Q: A loop tryptophan stands out in this site on tomato pathogenesis-related leaf protein 4. The target sequence is: QNSPQDYLAVHNDARAQVGVGPMSWDANLASRAQNYANSRAGDCNLIHSGAGENLAKGGGDFTGRAAVQLWVSERPDYNYATNQCVGGKMCGHYTQVVWRNSVRLGCGRARCNNGWWFISCNYDPVGNWVGERPY

The starting antibody Fv is: VH: EVQLVQSGAEVKKPGESLKISCKGSGYTFITFYIGWVRQMPGKGLEWMGMIFMHNSDTRYSPSFQGQVTISADKSITTAYLQWSSLKASDTAMYYCARMEPTVTKPTVDPWGQGTLVTVSS VL: DIVMTQTPLSSPVTLGQPASISCRSSQSLLNIYGVQLLSWLQQRPGQPPRLLIYKASNRFSGVPDRFSGSGAGTDFTLKISRVEAEDVGVYYCMQLLQRPLTFGGGTKVEIK

Predicted starting complex, target first:
Amino acid sequence: QNSPQDYLAVHNDARAQVGVGPMSWDANLASRAQNYANSRAGDCNLIHSGAGENLAKGGGDFTGRAAVQLWVSERPDYNYATNQCVGGKMCGHYTQVVWRNSVRLGCGRARCNNGWWFISCNYDPVGNWVGERPY
Amino acid sequence: EVQLVQSGAEVKKPGESLKISCKGSGYTFITFYIGWVRQMPGKGLEWMGMIFMHNSDTRYSPSFQGQVTISADKSITTAYLQWSSLKASDTAMYYCARMEPTVTKPTVDPWGQGTLVTVSS
Amino acid sequence: DIVMTQTPLSSPVTLGQPASISCRSSQSLLNIYGVQLLSWLQQRPGQPPRLLIYKASNRFSGVPDRFSGSGAGTDFTLKISRVEAEDVGVYYCMQLLQRPLTFGGGTKVEIK
Repeated sequence: QNSPQDYLAVHNDARAQVGVGPMSWDANLASRAQNYANSRAGDCNLIHSGAGENLAKGGGDFTGRAAVQLWVSERPDYNYATNQCVGGKMCGHYTQVVWRNSVRLGCGRARCNNGWWFISCNYDPVGNWVGERPY
Repeated sequence: EVQLVQSGAEVKKPGESLKISCKGSGYTFITFYIGWVRQMPGKGLEWMGMIFMHNSDTRYSPSFQGQVTISADKSITTAYLQWSSLKASDTAMYYCARMEPTVTKPTVDPWGQGTLVTVSS
Repeated sequence: DIVMTQTPLSSPVTLGQPASISCRSSQSLLNIYGVQLLSWLQQRPGQPPRLLIYKASNRFSGVPDRFSGSGAGTDFTLKISRVEAEDVGVYYCMQLLQRPLTFGGGTKVEIK
């Protein structure tokens, strides 16, 4: 599954859990994300195209919900009091998901040559400003 | 076409209050940042602060915190810069600019035409 | 705050000759996404600033191709391949990595 609601539902659930307002879907962001995912189908490498972007890849039936849940799974690795990721772990995907001022979302998914899926989500305004908390 | 139009030039005395405006037009989305920039006569650009039009989240540069108030009325796509008590040292050109921190274009464009504020006794 | 230092302060050039402006930041402007968050602005006499270059090297819409940006990390350059009379003005670099946003001190380009 790769519908806008598949991405929005998981984003907005995580945002609600921390008191942050929901995102809405943006077709222009989705088109950009889809075009980028298509461009990576050859090598399936998680190389960013710009700020305000979460990337994921996975084998099997790698759905939009699964990708966002993977990013949200970083929540235990984020220490709100210090605004840092715990023990050198990655938490920047989660902080972008719950970034208060990111109000528009657009995502795309492409099948890679290796049979995996590549997923990109774009956020506007971009989050993860250095030194700032997401909420 | 996206435009930012600022209120006209002001001549004031020290101690007076002032509120200048920056109105956006030509773009239908209201979810953007507006920044304010001071340029003192013959000097460079100084970032004063910025506001997220959607929810009025405001961030000031430290030297301007407590010196001015940045506010917005998103219903008319207008940002404001306000002084409660002007000083002669507030004499400057003030610009607003739209900050569009998007995935592909982290830009500061367009800029308003500027509002000249002159404070003298 | 990220300090932005520009050199030279003034760049008198002969019409049709190149100009080169340097900008150095007190810390890397590379974000976690691999984007260099450095912009160049032009301010012609009596006019508001305008955006020339974003992401260190991307020319903004309507900017002539004689303007080019390069650099990474803490060291950035704006070049004008052939200076024209309309290029007279002050050029600023600006970082967009973290708030407060900060400008360089400016470089005045003038025809000698």

How do they meet?

A: That tryptophan, W129, touches H:P101, L:R99 and L:L101. H: and L: mark the antibody's heavy and light chains, unprefixed residues are the target's, and numbering is sequential along each chain. All structures and binding effects here are computed, not measured. Each step is compared with the reference, the best design so far.

Q: Step one is H:T31->D + L:Q98->I. The threonine touches V103 and hydrogen-bonds to R104; the glutamine rests on V130. Is the variant a weaker or stronger partner?

A: Weaker, by prediction. No reliable pose emerges, so contacts cannot explain why.

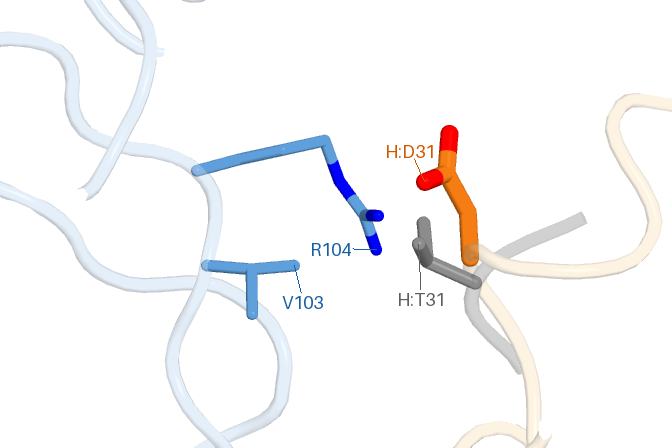
H:T31->D near V103 and R104, with the old side chain gray, the new one orange and target residues blue. In every panel, a dashed line is a polar contact in that particular model; the text follows the consensus of the predictions, so the two can differ.

Q: H:N55 hydrogen-bonds to N101, and L:N31 grazes A51. Does H:N55->T + L:N31->E enhance binding?

A: No, it reduces predicted binding. The pose is uncertain, so losing the N101 bond is only a possible cause.

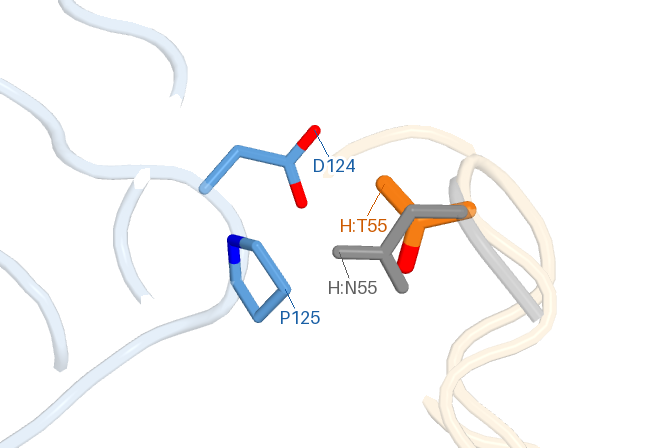
H:N55->T with D124 and P125, the old binder overlaid on the new pose.

Q: H:T102 brushes V126, while H:F29 and H:P106 have no stable target contact. In which direction does H:F29->S + H:T102->S + H:P106->F push binding?

A: Upward, in the model, and this becomes the reference. H:F106 lies against A51 and V126, H:S102 skims D124 and V126, and H:S29 just reaches R104. The new CDR-H3 ring plausibly buries a small hydrophobic patch, though no mutation is isolated.

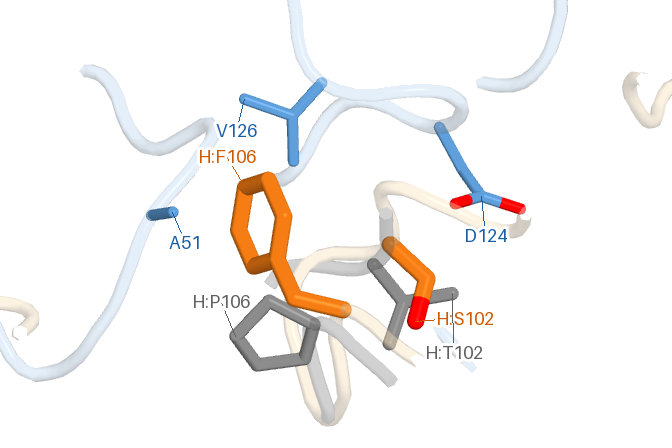
H:T102->S + H:P106->F beside A51, D124 and V126.

Q: H:V103 contacts R32 and N122. L:Y33, in CDR-L1, covers H48 and G50 through E53 and hydrogen-bonds to N128. Is H:V103->Y + L:Y33->K a weaker or stronger partner?

A: Much weaker, the prediction says, with no dependable pose. Crowding at the valine's site or losing the ring's broad cover of the target loop could be responsible.

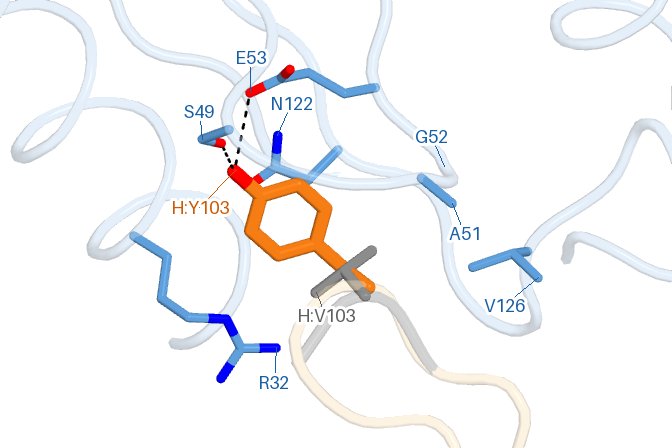
H:V103->Y among R32, A51, G52, E53 and N122.

Q: H:P101 touches W129 and shares a backbone hydrogen bond with V126; L:Q98 meets V130. Does H:P101->S + L:Q98->A enhance binding?

A: No, predicted binding is essentially unaltered, and the reference stays. Serine keeps the backbone bond but leaves W129, and alanine hardly reaches V130. New contacts elsewhere, including H:V103 against G50, may compensate.

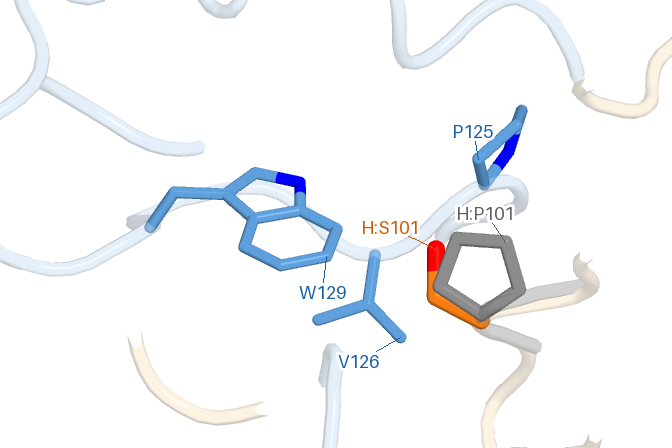
H:P101->S with P125, V126 and W129.

Q: H:S102 skims D124 and V126, H:V103 meets R32 and N122, and L:N31 grazes A51. Which way does H:S102->N + H:V103->L + L:N31->F push binding?

A: Downward, as modelled. The asparagine's contacts stay faint, leucine adds G52, and phenylalanine spreads over A51, V126, N128 and W129. However, H:R59 loses its E132 salt bridge and L:Y33 leaves G52, suggesting that the added bulk displaces existing interactions.

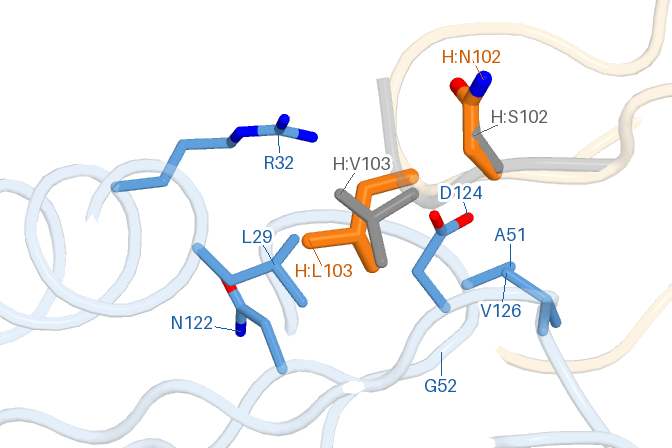
H:V103->L + H:S102->N near R32, G52, N122, D124 and V126.

Q: H:E100 sits near D124, and H:T104 leans on R32. Is H:E100->K + H:T104->D a weaker or stronger partner?

A: Stronger, by prediction, and both mutations join the reference. H:K100 forms a salt bridge with D124, replacing a close pair of negative charges. H:D104 keeps the R32 contact and adds its own salt bridge, while H:H54 now meets V103. Charge matching in CDR-H3 is the likely reason, with each mutation's share unknown.

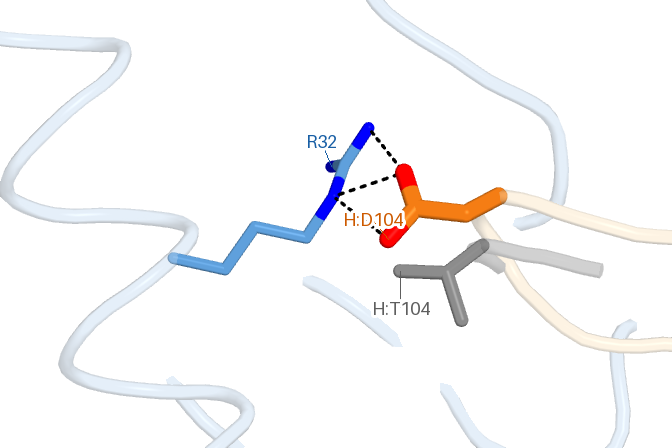
H:T104->D beside R32.

Q: H:T31 now rests on V103, and L:Q98 on V130. Does H:T31->G + L:Q98->S enhance binding?

A: No, computed binding falls. Serine still meets V130, but glycine gives up V103 and only brushes D124 and P125. Having no side chain there probably costs packing, although H:R59 also approaches the like-charged R100.

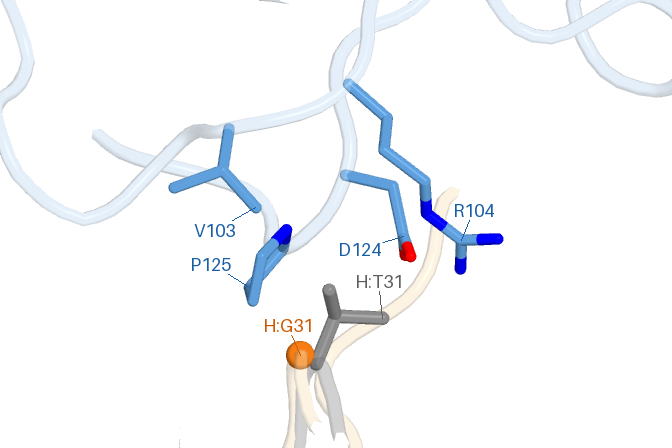
H:T31->G with V103, R104, D124 and P125.

Q: H:D104 pairs with R32, and L:Y33 covers the H48 loop while bonding to N128. In which direction does H:D104->W + L:Y33->T push binding?

A: Downward, the model indicates. Tryptophan contacts N28, L29 and R32 but cannot form the salt bridge. Threonine keeps H48 and bonds to the G50 backbone, yet covers less of the loop and misses N128. Either loss could matter.

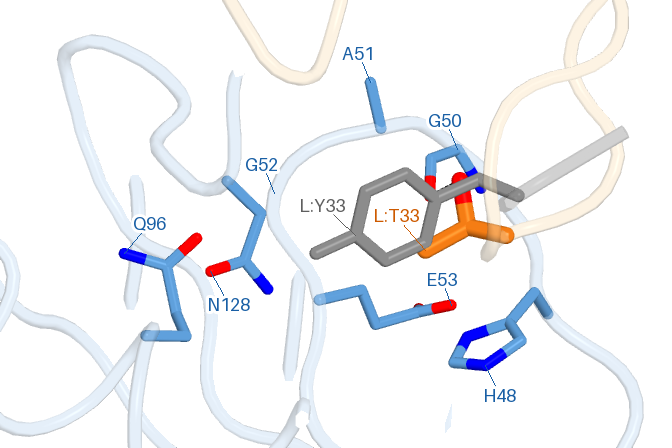
L:Y33->T near H48, G50, A51, G52, E53 and N128.

Q: H:S102 lightly touches A51, D124 and V126. H:V103 meets R32 and N122, with a backbone bond to A51. L:R99 lies on W129 and pairs with E132. Is H:S102->F + H:V103->M + L:R99->T a weaker or stronger partner?

A: Far weaker, as predicted here. Phenylalanine reaches D124 and P125, and methionine adds L29 but loses the A51 bond. Threonine gives up both W129 and the salt bridge. Extra nonpolar contact seemingly cannot replace those interactions.

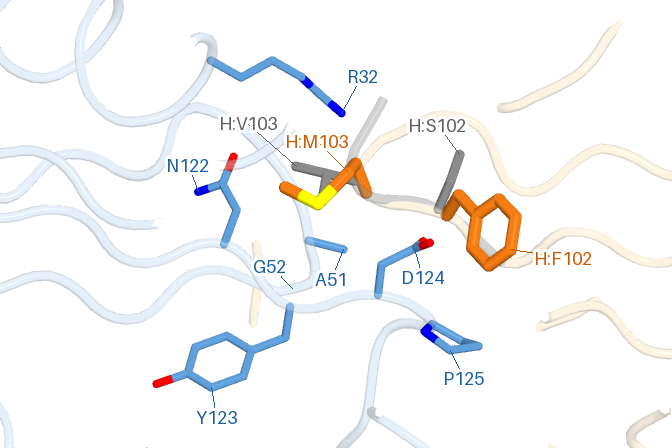
H:V103->M + H:S102->F among R32, A51, N122, D124 and P125.

Q: H:D57 touches and hydrogen-bonds to N101, and L:L97 sits against V130. Does H:D57->Y + L:L97->Y enhance binding?

A: No, expected binding is about the same, so neither is kept. H:Y57 trades the hydrogen bond for packing against R100 and N101, perhaps an even exchange, while L:Y97 retains V130.

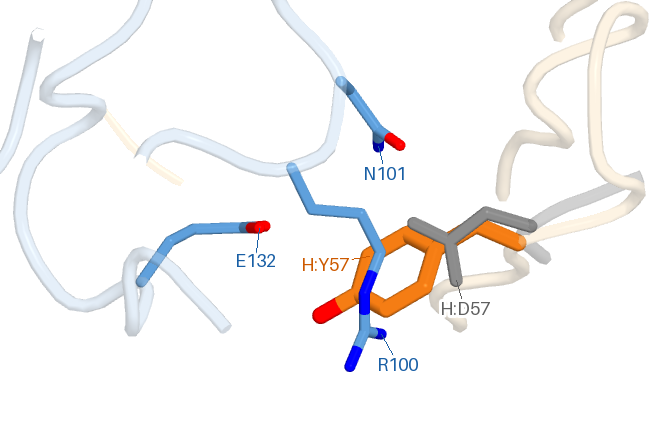
H:D57->Y with R100, N101 and E132.

Q: H:Y33 bonds to N101 and touches P125, H:F52 covers N101, V103 and P125, and L:L97 meets V130. Which way does H:Y33->S + H:F52->Q + L:L97->F push binding?

A: Steeply downward, by prediction, and the pose is unreliable. Since position L:97 accommodates a ring in the previous step, suspicion falls on replacing the two heavy-chain aromatics with smaller polar residues.

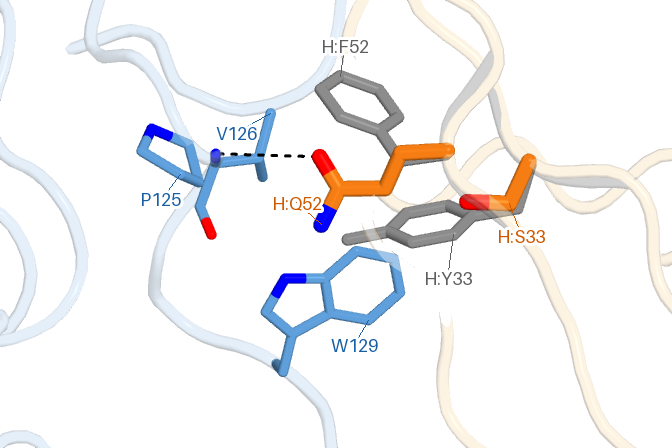
H:F52->Q + H:Y33->S with P125, V126 and W129, the old binder overlaid on the new pose.

Q: H:N55 bonds to N101, and H:D104 pairs with R32. Is H:N55->Q + H:D104->W a weaker or stronger partner?

A: Much weaker, in the model. The longer glutamine bonds to R100 instead of N101. Tryptophan again touches N28, L29 and R32 without a salt bridge, and H:V103 loses its backbone bond to A51. Both variants carrying this tryptophan fare poorly, suggesting that R32 prefers an acid, though neither isolates it.

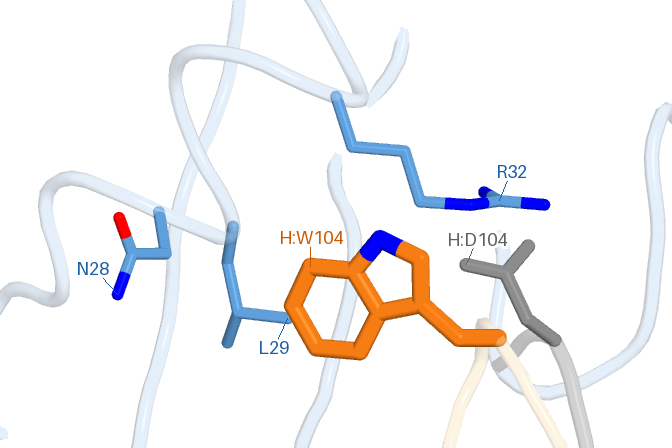
H:D104->W beside N28, L29 and R32.

Q: H:V103 contacts R32 and N122 and bonds to A51, which L:V35 grazes. Does H:V103->I + L:V35->I enhance binding?

A: No, it reduces modelled binding. Both isoleucines press against G50 and A51, but the backbone bond disappears and L:L97 leaves V130. Even one extra carbon apiece may be too much beside this loop.

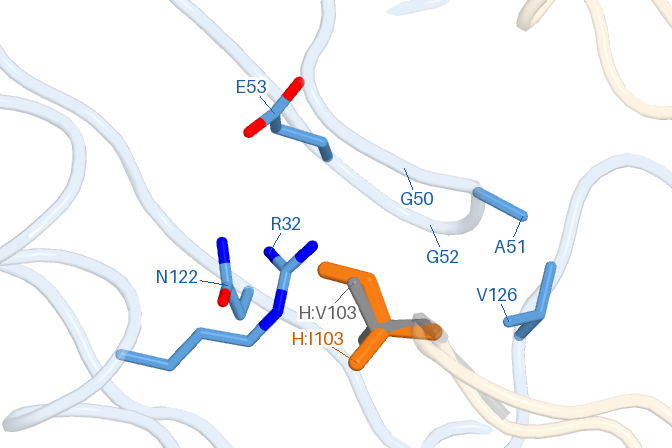
H:V103->I among R32, G50, A51 and N122.

Q: H:T31 touches V103, and L:L97 touches V130. In which direction does H:T31->L + L:L97->F push binding?

A: Nowhere much; predicted binding stays put, as does the reference. Leucine spans V103, R104 and P125, and phenylalanine keeps V130. Meanwhile H:F52 and H:H54 leave V103 and H:Y33 leaves P125, so the leucine may simply take over its neighbours' packing.

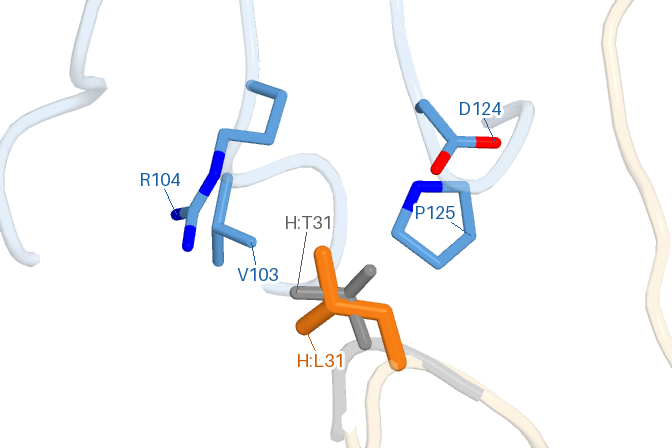
H:T31->L near V103, R104, D124 and P125.

Q: H:H54, in CDR-H2, rests on V103, while H:D109, in CDR-H3, has no lasting target contact. Is H:H54->Y + H:D109->E a weaker or stronger partner?

A: Stronger, the prediction says, and it becomes the reference. Tyrosine also rests on V103, and glutamate likewise lacks a steady partner, so the contacts do not explain the gain.

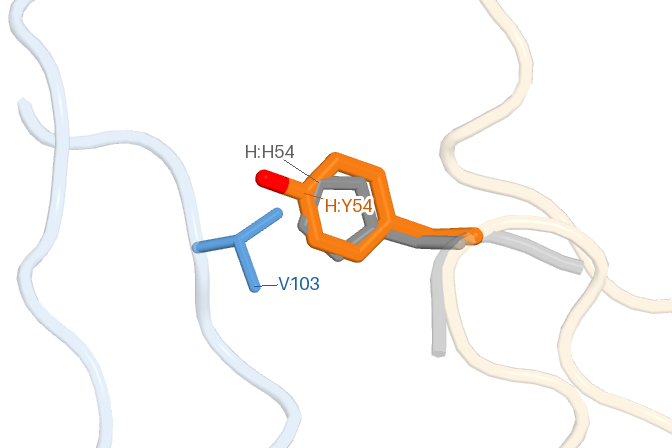
H:H54->Y beside V103.

Q: Which design is best overall?

A: The one carrying H:F29->S + H:H54->Y + H:E100->K + H:T102->S + H:T104->D + H:P106->F + H:D109->E, with the light chain unchanged. It is predicted to bind far better than the start, with a confidently modelled interface. Its sequence is: VH: EVQLVQSGAEVKKPGESLKISCKGSGYTSITFYIGWVRQMPGKGLEWMGMIFMYNSDTRYSPSFQGQVTISADKSITTAYLQWSSLKASDTAMYYCARMKPSVDKFTVEPWGQGTLVTVSS VL: DIVMTQTPLSSPVTLGQPASISCRSSQSLLNIYGVQLLSWLQQRPGQPPRLLIYKASNRFSGVPDRFSGSGAGTDFTLKISRVEAEDVGVYYCMQLLQRPLTFGGGTKVEIK

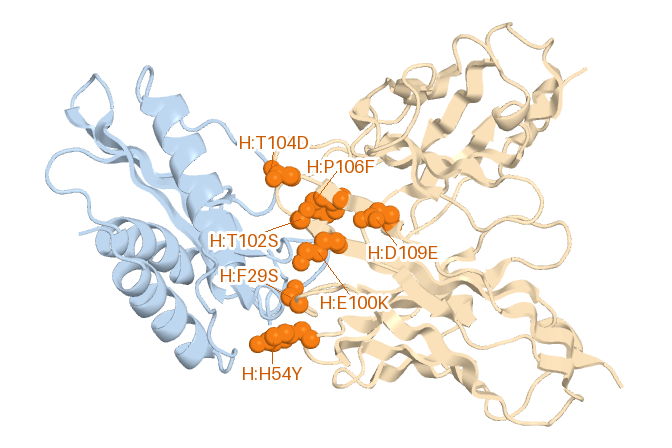
The whole final complex, target pale blue and binder pale orange, with side chains that differ from the start as orange spheres.

Q: What does this target want from a binder?

A: The predictions favor complementary charges: lysine at H:100 for D124, aspartate at H:104 for R32, and arginines at H:59 and L:99 for E132. They also favor aromatic cover, with H:F52 and H:Y54 around V103, H:F106 on A51 and V126, and L:Y33 along the H48 loop. Short polar side chains at H:55 and H:57 bond to N101, while the backbones of H:P101 and H:V103 bond to V126 and A51.

Because mutations come in groups, advice on single positions is inference. Rings appear tolerated at H:57 and L:97. Valine seems to suit H:103, since every variant with something larger there fares worse. The predictions argue against stripping the aromatics from H:33, H:52 or L:33, removing the side chain at H:31, or trading a salt bridge or backbone hydrogen bond for bulk.